User: The target is a lipocalin-like domain-containing protein: MRRTVNFILMICCLSISNAQSGNSTCNTGSQAIVQPFVGEWEESDLKDGSEVFIGRLSTKLNLDDCVLTQRFISADSTFKYQSQGFVNPATQLWEETYVFNSGRYSKYLWIVDGDVLYTLRIGGSRHIDNQHGLKYIDIRKDQFTVVQEESIDGGVTWVKRDTTRIKRLH
The starting binder is a nanobody, numbered sequentially along its chain: QVQLQESGGGLVQPGGSLRLSCAASGSVSSIYLIGWYRQVPGKERELVATINKYGSTNFADSARGRFTISRGNAKNTVYLQMNNLKPEDTAVYYCWSIQISGSASETWGQGTQVTVSS

The two are predicted to dock like this:
């Protein structure tokens, strides 16, 4: 009911209007974690001392900053994804579901420790034996870096797979 | 690597209490978040309670007010104190952790059965 209430909300919101008048339940401070990533971006692969453009990323907050949406389109338009995320009240962590143009999906948790944001895959349409993790580092207003790692031994050792640089358009 | 071993499950009457323990070993200093899930057969695992490395706790609505979560003095053991137990609390309870050593990863324990029945 509450997910479908935004259009039908006007009738149900008469009893809920007090909850929106000054106290949004999804606005828990965890939204500040995702604010630096909002915007339009170019992503480039950092390989052998060069930057190679690989696609564009759009990140937005919707529904009174309660829902994070991302869209990515690769440079040749052959790889695309969309995502939707929200703060899980039982963990107070952002959870995102990504849907790819292959028709597959993956679910992730966002984990902040110090100045680093980590993502942890917690589910998806395909079983994956290896753990995959992303680290978001060097986070600034106009750019950040993402390091993709893989572990074949349950998170004991990690092998770097990719490093990308994401720069804000404008 | 982190290993998790649960204990303390059992049979208890409605209104009773149980204390579950989760002993963590291995790279325990890398643990960012640790807590408890539960699973009723045929249903998805559901979160019950968590405690992070800074001591902050979170609870599912079904557990809030009846359950508490804490760490032992050495911080290698996590306890779930369950009070005023109800038949719907019957489940397999799993210890679960997120650790950061490189990227983030998760670990599950083997589970311990809690049965609330008269």
């Amino acid at each position: 009911m509450r997910r479908t209430v935004n259009f039908i909300l006007m009738i149900c919101c008469l009893s809920i209007s007090n909850a929106q008048s000054g106290n949004s339940t999804c606005n828990t401070g965890s939204q500040a974690i995702v604010q630096p990533f909002v915007g339009e971006w170019e992503e480039s692969d950092l390989k052998d001392g060069s930057e190679v453009f690989i696609g564009r990323l759009s990140t937005k907050l919707n529904l009174d900053d309660c829902v994070l949406t991302q869209r990515f389109i690769s440079a040749d338009s052959t790889f695309k994804y969309q995502s939707q995320g929200f703060v899980n009240p039982a963990t107070q962590l952002w959870e995102e579901t990504y849907v790819f143009n292959s028709g597959r999906y993956s679910k992730y948790l966002w984990i902040v420790d110090g100045d680093v944001l980590y993502t942890l895959r917690i589910g998806g349409s395909r079983h994956i034996d290896n753990q995959h993790g992303l680290k978001y580092i060097d986070i600034r207003k106009d750019q950040f870096t993402v390091v993709q790692e893989e572990s074949i031994d349950g998170g004991v050792t990690w092998v770097k797979r990719d490093t990308t640089r994401i720069k804000r358009l404008h | 690597q982190v290993q998790l071993q649960e204990s303390g499950g059992g049979l208890v009457q409605p209104g009773g209490s149980l204390r579950l323990s989760c002993a963590a070993s291995g790279s325990v200093s890398s643990i960012y978040l640790i807590g408890w899930y539960r699973q009723v057969p045929g249903k998805e695992r559901e979160l019950v309670a968590t405690i992070n490395k800074y001591g902050s706790t979170n609870f599912a609505d079904s557990a809030r007010g009846r359950f508490t979560i804490s760490r032992g003095n050495a911080k290698n053991t996590v306890y779930l104190q369950m009070n005023n137990l109800k038949p719907e609390d019957t489940a397999v309870y799993y210890c679960w952790s997120i650790q950061i050593s490189g990227s983030a990863s998760e670990t599950w324990g083997q589970g311990t059965q809690v049965t609330v029945s008269s």
Every structure and binding outcome discussed here is computed rather than measured.

Quick sanity check on the binder mutations Y32R, N58S and S103E together: predicted gain, loss, or wash?

Advisor: A large predicted loss, with a different pose. In CDR1, Y32 lies against target I111, V112 and D113 and hydrogen-bonds to the V112 backbone; R32 instead forms a salt bridge with D113 and touches target Y118 and L120. In CDR3, S103 hydrogen-bonds to target E149, whereas E103 pairs with target R121, possibly repelled by the acidic E149. N58S removes faint CDR2 contacts. No mutation can be blamed alone, and the starting binder remains the parent sequence.

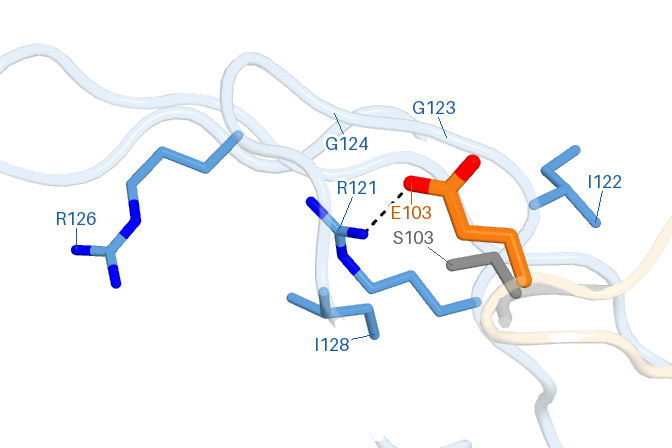
S103E near target R121, I122 and I128, with the old binder laid onto the new pose, the old side chain gray, the new one orange and target residues blue. These views use one predicted model apiece and draw its polar contacts as dashes; the text counts only contacts that most of the models share.

User: Classify the predicted effect of L33M, Y54K and S56D on binding as increased, decreased, or unchanged.

Advisor: Increased, according to the prediction. L33 in CDR1 only grazes target L93, while the longer, flexible methionine rests against both T91 and L93. In CDR2, Y54K gives up a hydrogen bond to target D113, and position 56 has no lasting contact either way. Binder T50 gains a hydrogen bond to the target A90 backbone, and binder N58 settles against A90 and T91. Methionine is a plausible cause, though this candidate does not isolate it. All three mutations enter the parent sequence.

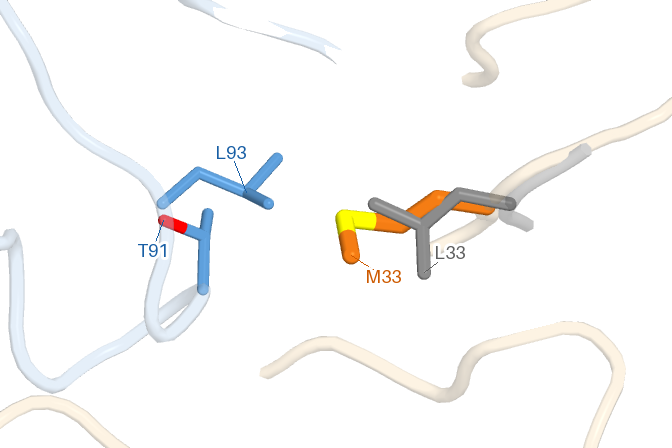
L33M beside target T91 and L93.

User: Is predicted binding enhanced by the S103R variant?

Advisor: No, it is modelled as essentially unaltered. Serine's hydrogen bonds to target E149 become a salt bridge, contact with target W158 persists, and binder framework residue E44 gains a hydrogen bond to target Y105. In this background the exchange appears roughly even, and the parent sequence keeps serine.

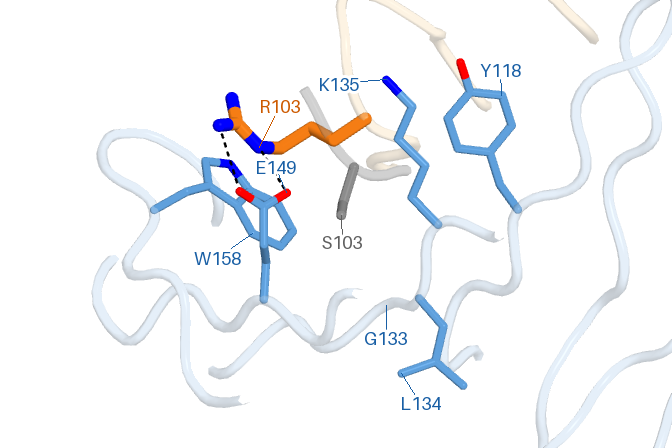
S103R with target Y118, K135, E149 and W158.

User: What's M33S likely to do to binding?

Advisor: Likely diminish it. Serine loses methionine's contacts with target T91 and L93. Binder L47 also loses contact with target A90, and binder T50 loses its hydrogen bond there. New contacts elsewhere do not compensate, which suggests that a long nonpolar side chain helps seat the binder against this target loop. M33 stays.

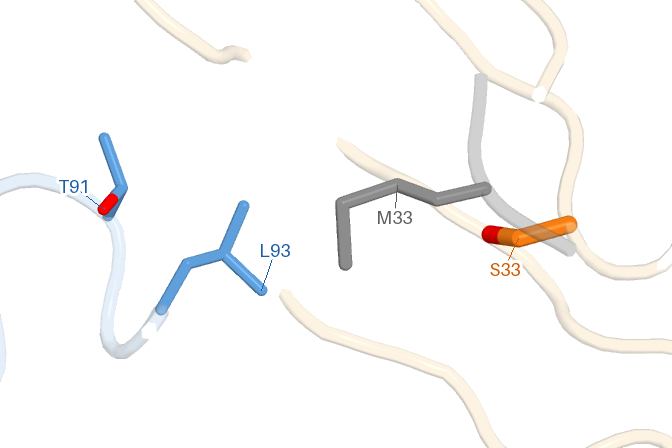
M33S beside target T91 and L93.

User: Is S105T expected to improve binding, or is it a liability?

Advisor: Neither; it's predicted to be neutral. This CDR3 serine leans on target W158, and threonine, with its extra methyl group, also reaches target Q131. However, binder S103 loses its hydrogen bonds to target E149, perhaps cancelling the benefit. The mutation is not carried forward.

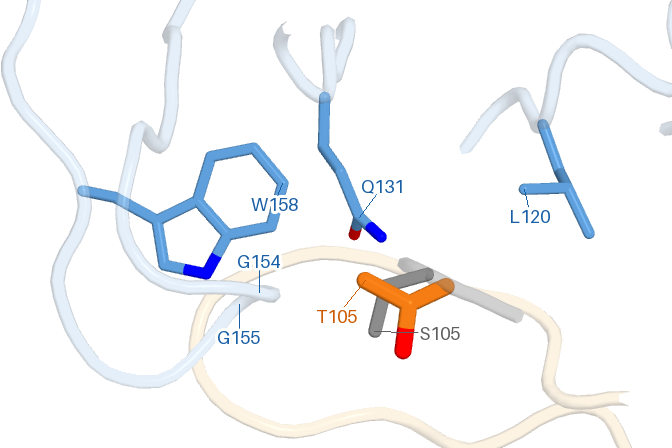
S105T with target L120, Q131 and W158.

User: Does S105P make the modelled binder–target association less stable?

Advisor: Yes, it is predicted to be far less stable. Serine touches target W158, but the proline candidate cannot be placed reliably, so its contacts are unknown. Proline restricts the backbone and lacks an amide hydrogen, which may disturb the shape of CDR3. S105 stays.

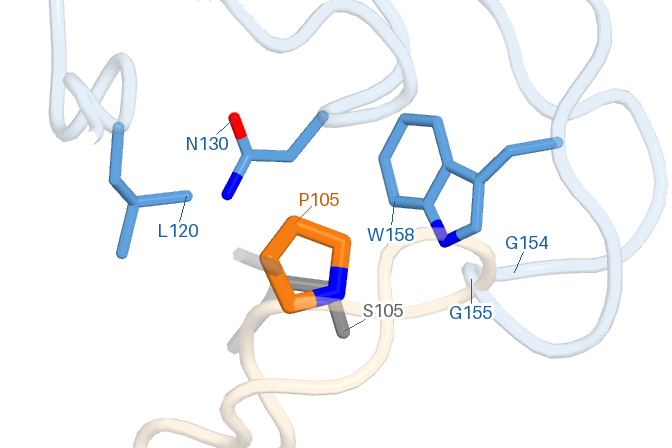
S105P laid onto the parent's pose, near target L120, N130 and W158.

User: Quick check on A104K: predicted gain, loss, or wash?

Advisor: A large predicted loss. A104 in CDR3 sits against target Y118, and with lysine no dependable arrangement of the complex emerges. A long, charged side chain may be hard to accommodate beside that aromatic ring, though there are no new contacts to confirm this. The parent sequence keeps alanine.

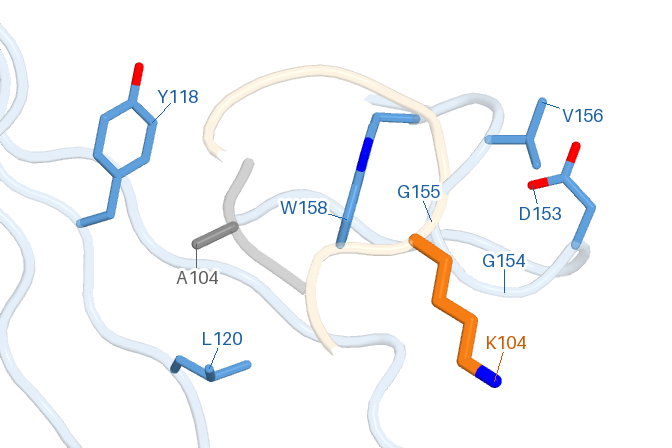
A104K laid onto the parent's pose, near target Y118, L120 and W158.

User: With G102D, is computed binding increased, decreased, or unchanged?

Advisor: Computed binding is about unchanged. The CDR3 glycine only brushes the target, while aspartate lies against target W158 and makes a backbone hydrogen bond to target K135. Neighbouring binder S103 loses its backbone hydrogen bond to target E149 and its contact with target G133, so the loop seems to be trading interactions. G102 stays.

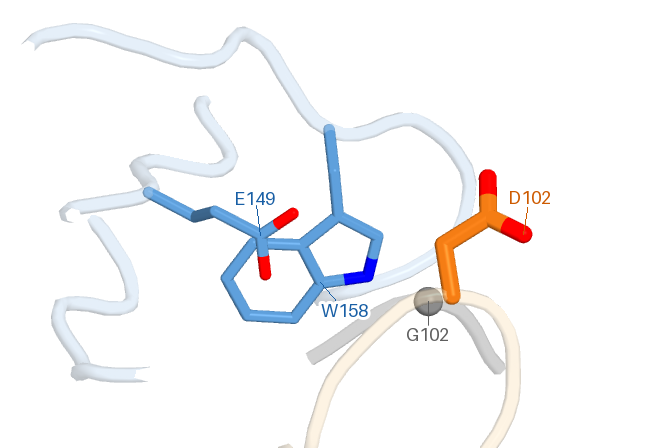
G102D beside target E149 and W158.

User: Does the E106M variant enhance predicted binding?

Advisor: Yes, predicted binding is enhanced. The CDR3 glutamate skims target L120, R121 and I122, whereas methionine nestles against L120 and I122 and makes a backbone hydrogen bond to target Q131. An uncharged, greasy side chain probably suits these nonpolar strand residues better than a carboxylate. Hydrogen bonds also appear from binder E44 to target Y105 and from the binder G102 backbone to target K135, although binder S103 loses some contact. E106M joins the parent sequence.

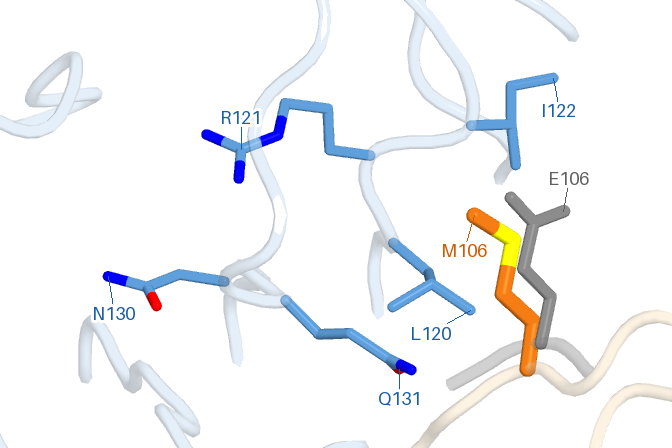
E106M with target L120, R121, I122 and Q131.

User: What are Y32F, T50V and A104M together likely to do to binding?

Advisor: Likely diminish it. Y32F and T50V each remove a hydroxyl, and the hydrogen bonds to the target backbone at V112 and A90 disappear. M104 extends beyond alanine's contact with target Y118 to reach I111, T119 and L120. The lost polar anchors may outweigh that added packing, but the individual effects cannot be separated. None is kept.

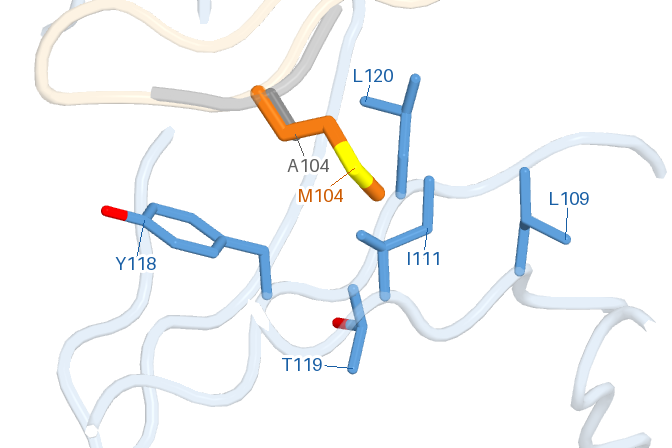
A104M with target I111, Y118, T119 and L120.

User: Does I100T improve modelled binding, or is it a liability?

Advisor: Neither; the prediction is neutral. Both side chains at this CDR3 position touch target D113 and Y118, and threonine adds a hydrogen bond to D113. That bond may simply offset the smaller nonpolar surface. I100 stays.

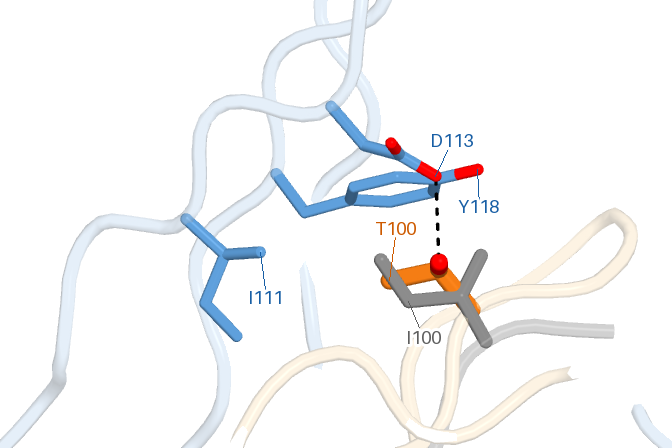
I100T with target I111, D113 and Y118.

User: Is N58Y expected to make the association less stable?

Advisor: No, predicted stability is about the same. Tyrosine meets the same target loop region as asparagine, at A90, T91 and Q92. There appears to be room for the ring, but it finds no additional partner. The parent sequence keeps N58.

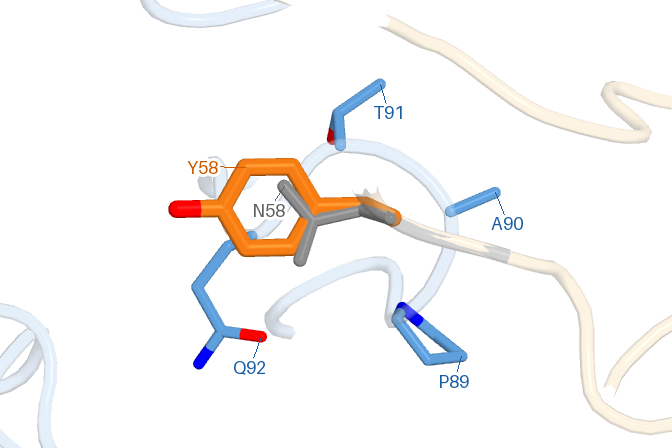
N58Y beside target P89, A90, T91 and Q92.

User: Sanity check on Y32S, T50L and S103Y together: predicted gain, loss, or wash?

Advisor: A large predicted loss, and the pose shifts. S32 hydrogen-bonds to target D113 but gives up tyrosine's hold on target I111 and V112. L50 loses the hydrogen bond to target A90, and binder M33 and L47 lose contact with target T91 and A90, respectively. Y103 retains serine's partners, target E149 and W158, and adds K135. That points toward positions 32 and 50 as the trouble, without isolating either. The parent sequence is unchanged.

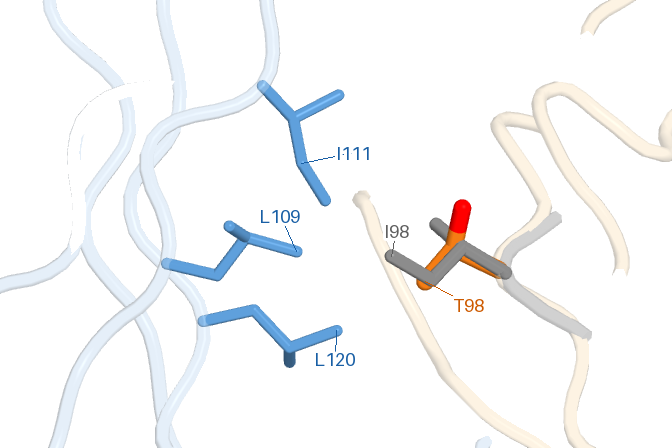
I98T with target L109, I111 and L120.

User: That question runs one candidate ahead of I98T, which is made from the same parent sequence. Classify its predicted effect on binding as increased, decreased, or unchanged.

Advisor: Essentially unchanged in the prediction. Threonine preserves this CDR3 isoleucine's contact with target I111, and binder I100 now touches I111 too. The smaller branched side chain seems sufficient, but offers no advantage. I98 stays, so the Y32S, T50L and S103Y candidate that follows it is compared with the same parent sequence.

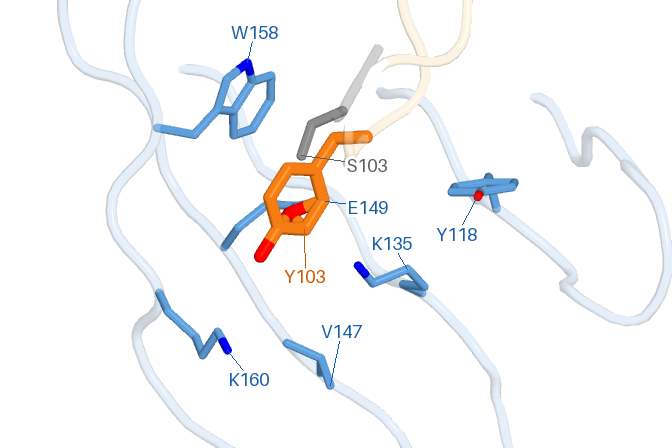
S103Y with target K135, E149 and W158.

User: Is modelled binding enhanced by S103T?

Advisor: No, it is predicted to be essentially unaltered. Threonine keeps a hydroxyl and, like serine, hydrogen-bonds to target E149 and rests on target W158. Its extra methyl apparently adds little, and the mutation is not kept.

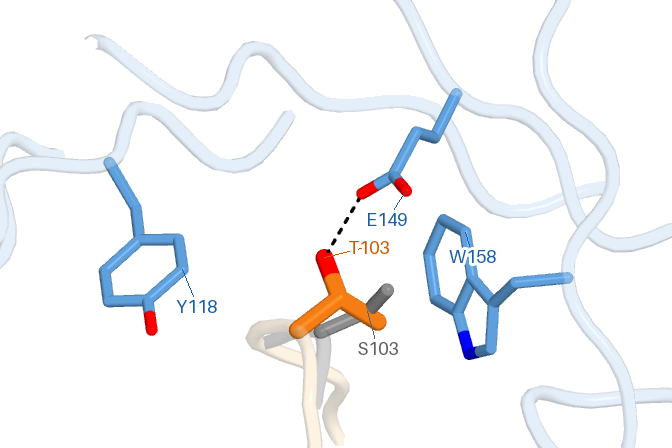
S103T with target Y118, E149 and W158.

User: What's N58V likely to do to binding?

Advisor: Likely diminish it greatly. Valine still touches target T91 and Q92 but no longer A90. Binder M33 loses target T91, and the hydrogen bonds from binder T50 to target A90 and binder E44 to target Y105 vanish. Since tyrosine is tolerated, bulk alone is an unlikely cause; branching next to the backbone or the lack of a polar group may unsettle this region. N58 stays.

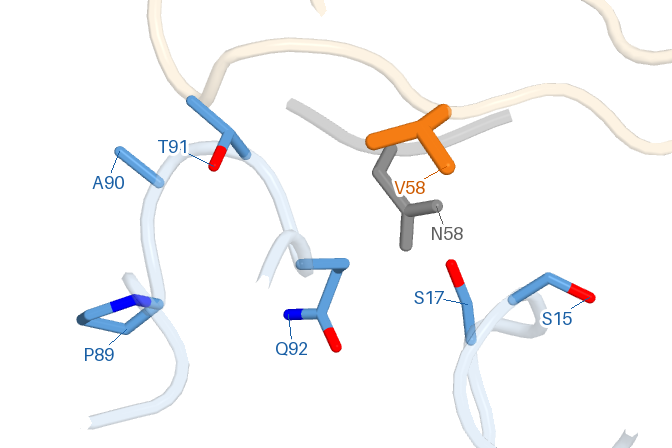
N58V beside target P89, A90, T91 and Q92.

User: Is F59L predicted to improve binding, or is it a liability?

Advisor: Neither; it's computed to be neutral. Both side chains at this CDR2 position only graze target P89 and A90, so the position probably contributes little directly. F59 stays.

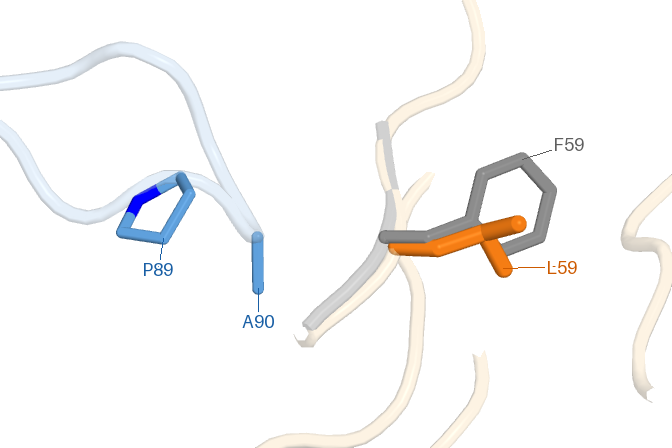
F59L beside target P89 and A90.

User: Does S103R, now on the parent sequence carrying M106, make the modelled association less stable?

Advisor: No, the association is predicted to become more stable. Arginine replaces serine's hydrogen bond to target E149 with a salt bridge and still lies against target W158. Binder E44, R45 and A104 gain packing against target Y105, I128 and L120, respectively, while binder G102 loses its hydrogen bond to target K135. The same salt bridge brings no gain in the earlier parent sequence, so the benefit appears to depend on E106M, perhaps through how CDR3 is seated. S103R is kept.

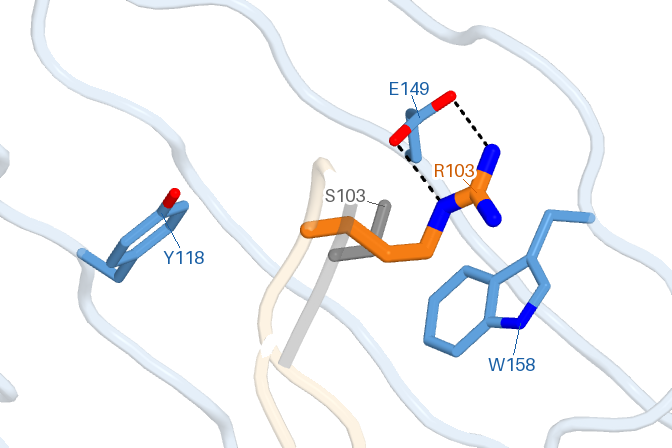
S103R with target Y118, E149 and W158.

User: Which candidate is best overall, and what does this target want from a binder?

Advisor: The best carries L33M, Y54K, S56D, S103R and E106M. It is predicted to bind far better than the starting nanobody, with a confidently modelled interface.

Its sequence is: QVQLQESGGGLVQPGGSLRLSCAASGSVSSIYMIGWYRQVPGKERELVATINKKGDTNFADSARGRFTISRGNAKNTVYLQMNNLKPEDTAVYYCWSIQISGRASMTWGQGTQVTVSS

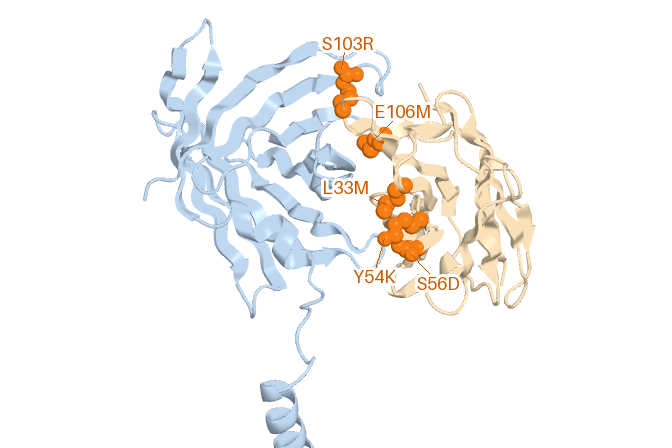
The whole final complex, with the target pale blue, the binder pale orange and side chains that differ from the start as orange spheres.

The predictions favor nonpolar coverage of the target strands at I111, Y118, L120 and I122, supplied by binder Y32, I98, I100, A104 and M106. Methionine does better than glutamate at 106, while threonine is tolerated at 98 or 100. With M106 present, they favor arginine at binder 103, pairing with target E149 beside W158.

Around target A90 to L93, they favor a long nonpolar side chain at binder 33 and asparagine or tyrosine at 58. They also appear to favor the hydroxyl-bearing binder Y32 and T50, which hydrogen-bond to the target backbone, although these are only ever replaced alongside other mutations.

In the binder, the predictions argue against serine at 33, valine at 58, lysine at 104 and proline at 105, and more tentatively against an acidic residue at 103.